The target is a helix-turn-helix domain-containing protein from Enterococcus, and the sequence used here may be just one domain of it. Its binding site is mostly helical, with contributions from a short loop and the N-terminus.

Target sequence: MVNKNEQNKIIVNRILELMNERNLNINQLAKLSNIRQSTVSNIFNAGNIPTIPTLIMICEGLEITLHDFFDIEEYNKKEALLQASDR

The starting design, an 80-residue minibinder: SPRYVPVLKKLLREAYGIDPMDLTVSEFAGMYARVRELRAQYPGERVDSEEELLAFLKRRTPEDPEFLELVRRARERIAQ

Backbone model:
């Protein structure tokens, strides 16, 4: 089972990756997502992982689906590692 | 290969009575990671569609203590 800190790192890194690909800063992402800048900054500063509705708004701002957000190698690699540790 | 996010949302609603909109991203991501790991443990089962993936998960998640623990913790938090 992936602990909370590892899940949070994966989520934060994915958001950063998507922002970097689009040359977006925190303020720009917040505007595109129609959410407060503090909501976005707290993800990075406080480790305050959002609710699913807030992530959906972020995905809309990034012009991706929630499926696209989770379709990353970290879950493929983590899945294999977790399977090995369970055996 | 079927898409896991839409299927996981259906699974939670239909089998577990959880609205995914009530989950934190960490809770959903943990469940997502676990169902992908669970699928990998049964390579001989044929899962070629969202409907087949949903049926697979409805069969196998009740047998999986780790997935059930994730559901239990999420329900407990939501009830608070």
């Amino acid at each position: 089972m992936v602990n909370k800190n590892e899940q949070n790192k994966i989520i934060v890194n994915r958001i950063l990756e998507l922002m970097n690909e689009r040359n977006l800063n925190i303020n720009q992402l917040a505007k595109l997502s129609n959410i407060r800048q503090s909501t976005v900054s707290n993800i990075f500063n406080a480790g305050n992982i959002p609710t699913i509705p807030t992530l959906i708004m972020i995905c809309e701002g990034l012009e991706i689906t929630l499926h696209d957000f989770f379709d990353i190698e970290e879950y493929n690699k983590k899945e294999a590692l977790l399977q090995a540790s369970d055996r | 290969s079927p898409r896991y996010v839409p299927v996981l949302k259906k699974l939670l609603r239909e089998a577990y009575g959880i609205d995914p909109m009530d989950l934190t991203v960490s809770e959903f991501a943990g469940m997502y990671a676990r169902v992908r790991e669970l699928r990998a443990q049964y390579p001989g089962e044929r899962v070629d569609s969202e409907e087949e993936l949903l049926a697979f998960l409805k069969r196998r998640t009740p047998e999986d203590p780790e997935f059930l623990e994730l559901v239990r913790r999420a329900r407990e938090r939501i009830a608070q």

None of these binders has been made or assayed, so every structure and outcome is computed. Each mutant is built on the baseline, the best design so far, and compared with it.

At the start, the binder's second helix supplies much of the interface, meeting target residues that include Ile52, Phe70 and Tyr75. Its first helix touches target Leu66, His67 and Phe70, and its fourth rests against target Met1.

## Positions 26 and 37

After p.Ser26Thr and p.Glu37Gln, does the binder hold the target more or less avidly? Far more avidly, the prediction says.

Both positions lie in the second helix. Thr26 keeps serine's hydrogen bond to target Asn8 and, with its extra methyl group, also meets target Lys4. Gln37 rests on target Leu82 as glutamate does, but removes a negative charge near target Glu79. Better packing or less repulsion could explain the gain, though neither substitution is tested alone. Both enter the baseline.

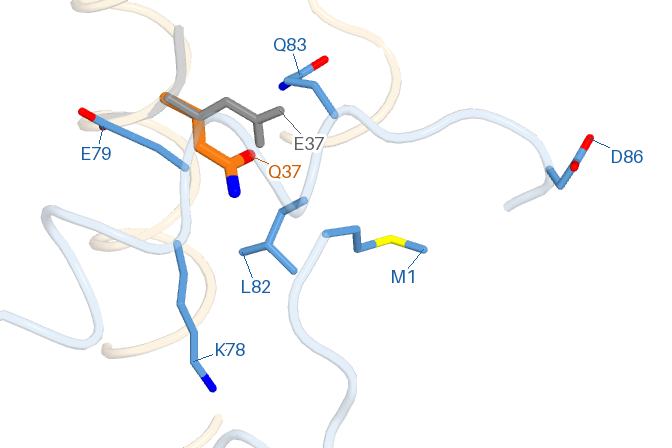
The p.Glu37Gln site, with the old side chain gray, the new one orange, and target residues including Lys78, Glu79 and Leu82 blue. These views use one predicted model apiece and draw its polar contacts as dashes; the text follows the consensus of the predictions, so the two can differ.

## Position 2

Can you tell how binding shifts, if at all, with p.Pro2Phe? It is predicted to shift sharply downward.

Proline, in the binder's opening loop, has no lasting contact with the target. Phenylalanine only grazes target His67, while binder Thr26 loses its contact with target Lys4. Proline's rigidity may help organize the loop, but the contacts do not explain so large a drop. The baseline keeps Pro2.

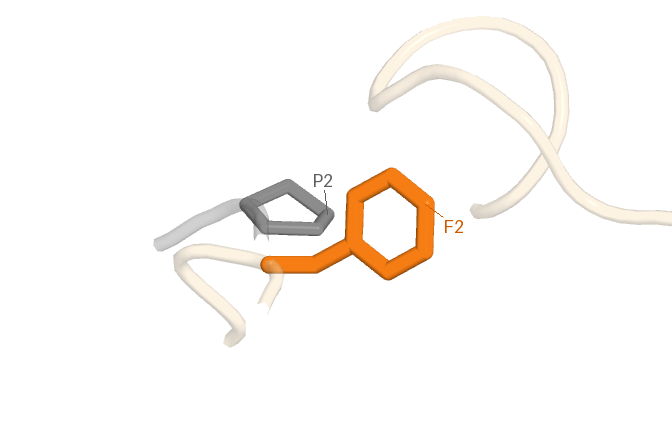
The p.Pro2Phe site, with no target residue near enough to be drawn.

## Position 37

In what direction, if any, would p.Gln37Tyr move binding? Computed binding stays about where it is.

Tyrosine gives up glutamine's contact with target Leu82 and finds no stable partner, while neighboring binder Arg36 gains packing against target Asn76. Either these changes balance or the Leu82 contact matters little. Gln37 stays.

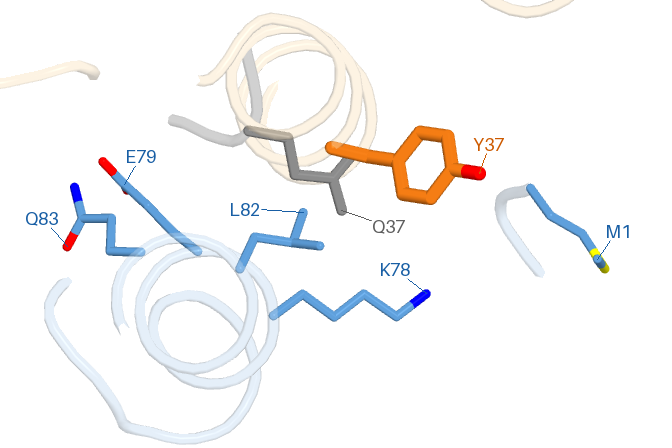
The p.Gln37Tyr site, with target Lys78, Glu79, Leu82 and Gln83.

## Position 32

Is p.Tyr32Leu an improvement or a regression from the baseline? A large regression in predicted binding.

From the second helix, Tyr32 lays its ring against target Phe70 and Tyr75 and hydrogen-bonds to the Phe70 backbone. With leucine, the binder cannot be placed reliably on the target. Leucine has neither the ring nor the hydroxyl, so either loss could be responsible. Tyr32 is retained.

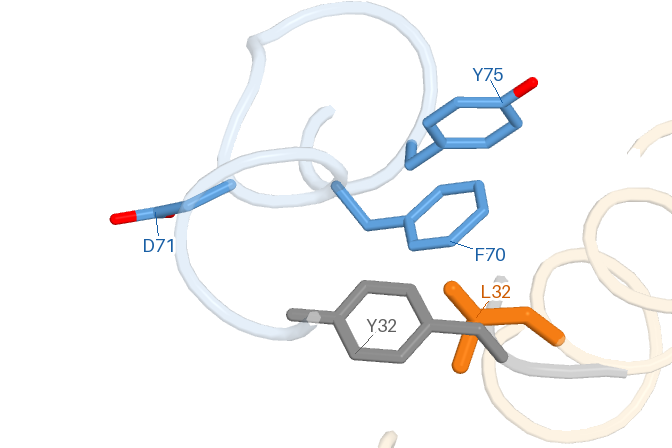
The p.Tyr32Leu site, with target Phe70, Asp71 and Tyr75.

## Position 25

Might you say whether p.Val25Ala makes this a weaker or a stronger binder? A stronger one, as modelled.

Val25, early in the second helix, touches target Ile11, Ile49, Pro50, Thr51, Ile52 and Leu55. Alanine keeps only the packing and the backbone hydrogen bond with Pro50, while binder Ala29 gains contact with target Ile11. Valine may crowd this spot, so that a smaller side chain lets the helix settle better. Touching more residues need not mean fitting better. Ala25 joins the baseline.

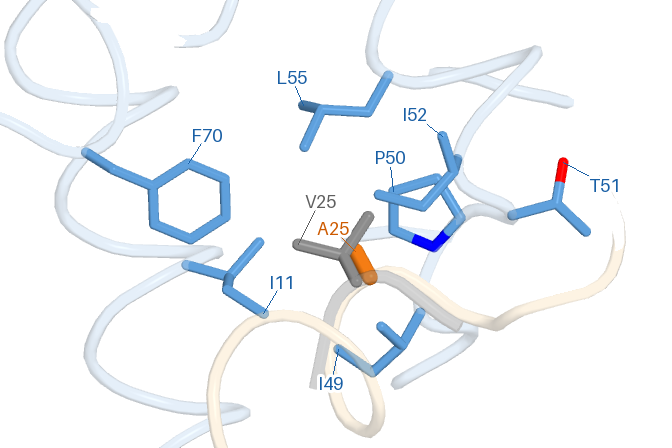
The p.Val25Ala site, with target residues including Ile11, Pro50, Ile52 and Leu55.

## Position 3

Should p.Arg3Tyr be considered a gain or a loss of binding? A predicted loss.

Arg3, in the opening loop, leans against target His67, whereas tyrosine makes no persistent contact. Arginine's long, flexible chain probably reaches a surface that the stiffer ring cannot. The baseline keeps Arg3.

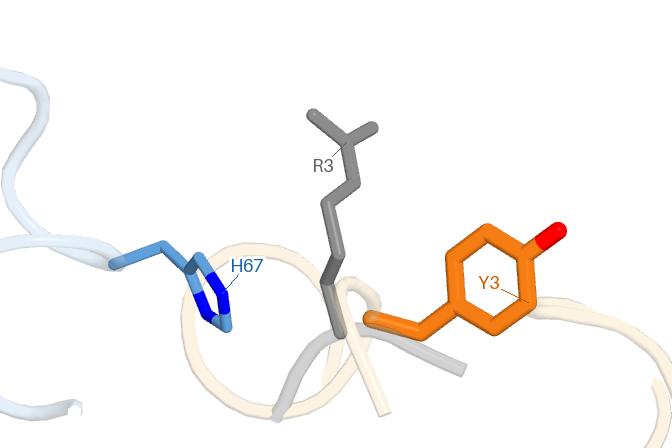
The p.Arg3Tyr site, with target His67.

## Position 32 again

After p.Tyr32Phe, does the binder bind more or less avidly? Less avidly, according to the prediction.

The ring still sits against target Phe70 and Tyr75, but without the hydroxyl there is no hydrogen bond to the Phe70 backbone. A new contact between binder Ala40 and target Leu82 does not make up the difference. The setback is milder than with leucine, suggesting that ring and hydroxyl both contribute. Tyr32 stays.

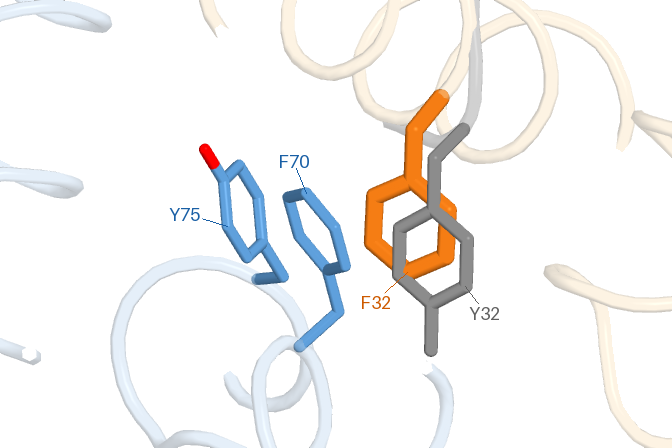
The p.Tyr32Phe site, with target Phe70 and Tyr75.

## Position 25 again

How would you expect binding to shift, if at all, with p.Ala25Ile? The computed shift is steeply downward.

Isoleucine keeps alanine's contacts with target Pro50, including the backbone hydrogen bond, and also reaches target Ile11, Ile49, Ile52 and Leu55. Binder Ala29, however, loses touch with target Ile11. Alanine now outperforms both valine and isoleucine, supporting the idea that a branched side chain props the helix away from the target. Ala25 remains.

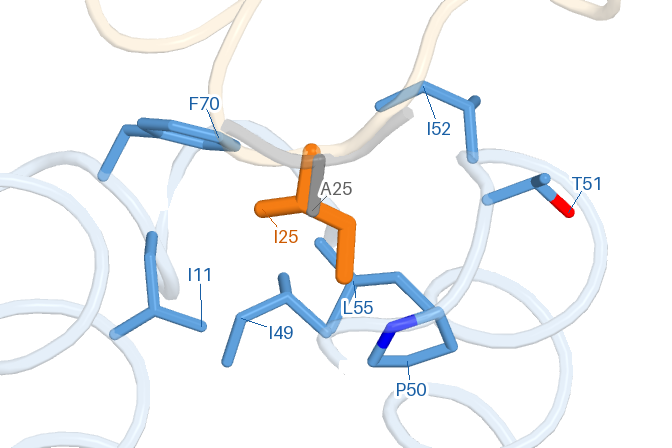
The p.Ala25Ile site, with target residues including Ile11, Ile49, Pro50 and Leu55.

## Position 29

Which way, if any, would p.Ala29Tyr move binding? Far downward, in the model.

In the baseline, this second-helix alanine tucks its methyl group among target Gln7, Ile11 and Phe70. The tyrosine mutant yields no dependable bound arrangement, most likely because the space cannot hold a large ring. The substitution is dropped.

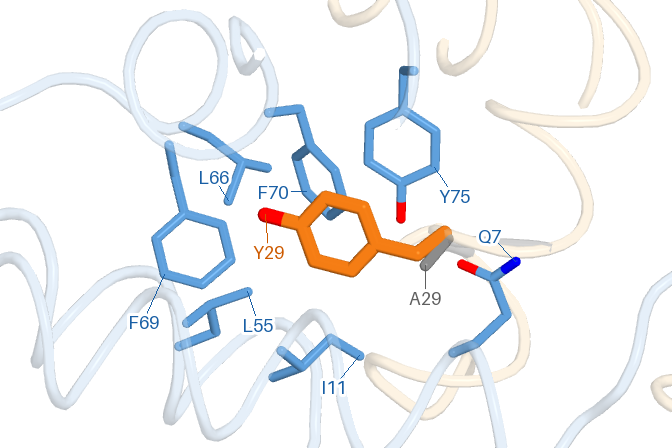
The p.Ala29Tyr mutant laid onto the baseline's pose, with target residues including Gln7, Ile11 and Phe70.

## Positions 2 and 33

Is p.Pro2Phe together with p.Ala33Val an improvement or a regression? Neither; predicted binding is roughly on par.

Unlike proline, Phe2 brushes target His67, and Val33 in the second helix meets target Tyr75 as alanine does. Binder Arg36 gains packing against target Glu79, but binder Ala29 leaves target Gln7 and Ile11, and binder Glu66 loses its hydrogen bond to the backbone of target Met1.

Valine might offset the penalty seen earlier for Phe2, but it is not tested alone and the baseline has since changed. Neither substitution is carried forward.

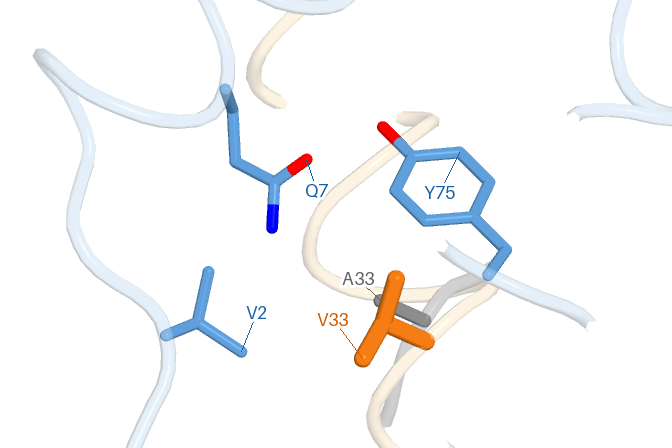
The p.Ala33Val site, with target Val2, Gln7 and Tyr75.

## Position 29 again

Would you say p.Ala29Asp makes the binder weaker or stronger? Much weaker, by prediction.

Alanine's fit against target Gln7, Ile11 and Phe70 gives way to a complex too uncertain to interpret. Aspartate adds bulk and brings a charge to a largely nonpolar spot, where shedding its surrounding water would probably be costly. Ala29 stays.

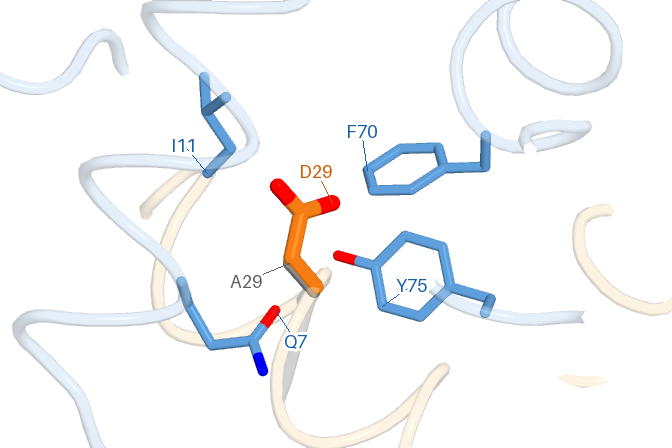
The p.Ala29Asp mutant laid onto the baseline's pose, with target Gln7, Ile11, Phe70 and Tyr75.

## Positions 36 and 66

Should p.Arg36Thr with p.Glu66Val count as a gain or a loss of binding? A large computed loss.

In the second helix, Thr36 trades arginine's hydrogen bond to target Asn76 for one to the backbone of target Tyr75. In the fourth, Val66 still touches target Met1 but cannot make glutamate's hydrogen bond to its backbone.

Other contacts rearrange too. Binder Ala29 moves from target Gln7 and Ile11 to Tyr75, which binder Ala33 no longer touches. Binder Tyr32 gains a hydrogen bond to target Asn76, and binder Ala40 meets target Lys78. The second helix seems to slip, though neither substitution can be blamed alone. Both are discarded.

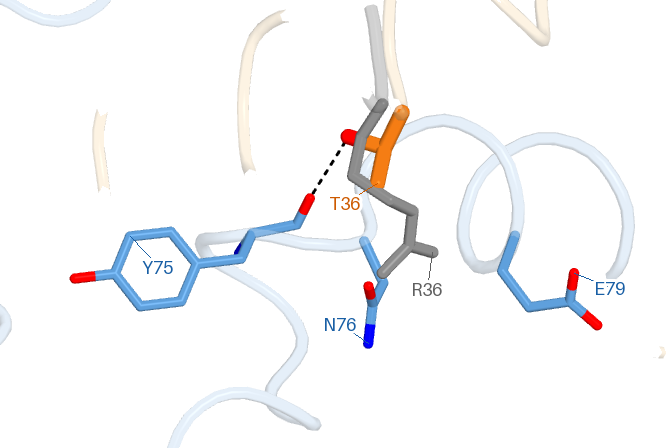
The p.Arg36Thr site, with target Tyr75, Asn76 and Glu79.

## Back to position 32

After p.Tyr32Ile, is the target bound more or less avidly? Far less avidly, the model suggests.

Isoleucine keeps none of tyrosine's hold on target Phe70 and Tyr75. Binder Ala29 again swaps target Gln7 and Ile11 for Tyr75, and binder Glu66 loses its hydrogen bond to target Met1, although binder Arg36 gains packing against target Glu79. As with leucine, a shorter aliphatic chain appears unable to replace the hydroxyl-bearing ring. The baseline is unchanged.

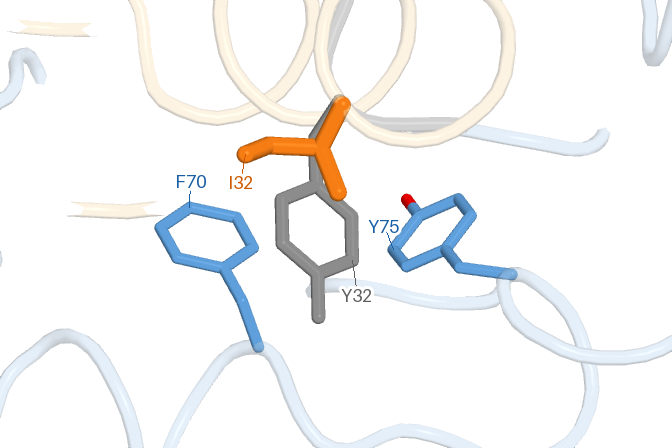
The p.Tyr32Ile site, with target Phe70 and Tyr75.

## Position 23

Can you tell how binding shifts, if at all, with p.Leu23Ile? It is predicted to fall a long way.

Either residue, in the loop before the second helix, makes a backbone-to-backbone hydrogen bond with target Ile52, so the contacts leave the result unexplained. Branching closer to the backbone may strain the loop or disturb the binder's own packing. Leu23 is retained.

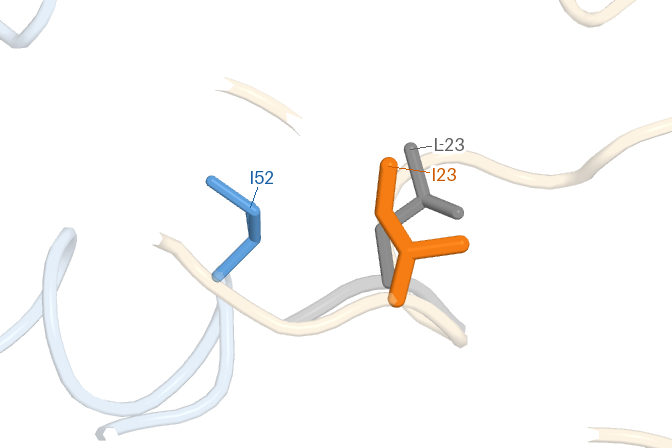
The p.Leu23Ile site, with target Ile52.

## Position 5

In what direction, if any, would p.Val5Ile move binding? Downward, as computed.

Like valine, isoleucine reaches from the first helix to target Leu66, His67 and Phe70. Yet binder Ala29 loses target Gln7 and Ile11, and binder Tyr32 loses its hydrogen bond to target Phe70. The extra carbon may wedge the partners apart enough to disturb the neighboring helix. Val5 stays.

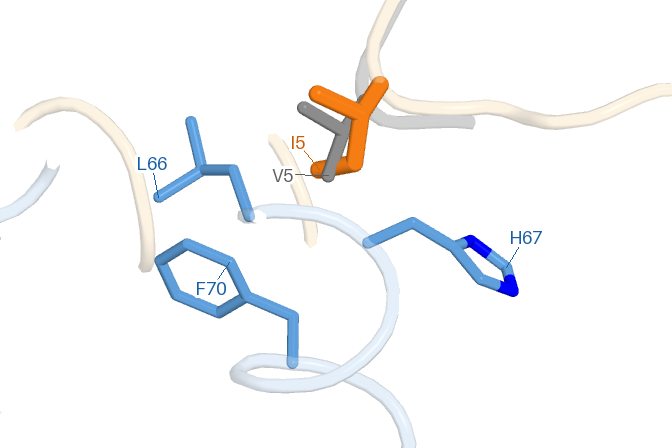
The p.Val5Ile site, with target Leu66, His67 and Phe70.

## Position 5 again

Is p.Val5His an improvement or a regression from the baseline? A severe regression in expected binding.

Valine nestles against target Leu66, His67 and Phe70, whereas the histidine mutant has no trustworthy placement. Histidine is larger and more polar, so this result and the isoleucine one both point to a preference for a compact hydrophobic residue. The baseline keeps Val5.

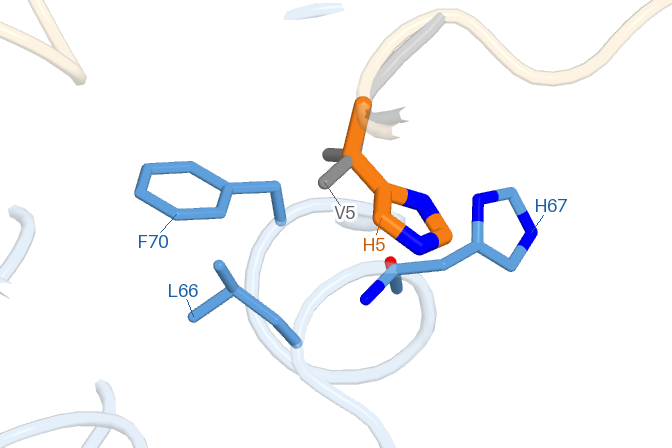
The p.Val5His mutant laid onto the baseline's pose, with target Leu66, His67 and Phe70.

## What the predictions favor

The best design overall carries p.Val25Ala, p.Ser26Thr and p.Glu37Gln. It is predicted to bind far better than the starting design, and its interface is modelled with confidence.

Final sequence: SPRYVPVLKKLLREAYGIDPMDLTATEFAGMYARVRQLRAQYPGERVDSEEELLAFLKRRTPEDPEFLELVRRARERIAQ

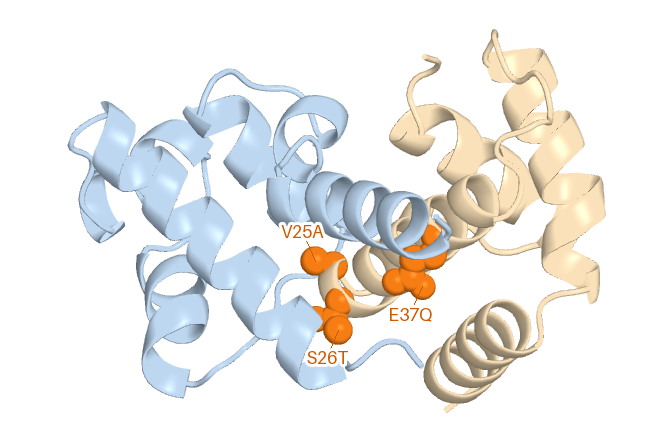
The whole final complex, with the target pale blue, the binder pale orange, and the side chains of binder Ala25, Thr26 and Gln37 as orange spheres.

The predictions favor a closely seated second helix, with binder Val5, Phe28, Ala29 and Tyr32 gathered around target Phe70. Position 32 does best with tyrosine, which offers both a ring and a hydrogen bond. Positions 25 and 29 favor alanine, and position 5 a compact valine. Backbone hydrogen bonds from binder Leu23 and Ala25 to target Ile52 and Pro50 secure another part of the site.

Around this core, the predictions favor Thr26 and Gln37 as a pair, although position 37 also tolerates tyrosine. They support keeping Pro2, Arg3 and Leu23, along with the hydrogen-bonding residues Arg36 and Glu66. They disfavor added bulk at positions 5, 25 and 29, a negative charge at 29, aliphatic residues at 32, and isoleucine at 23.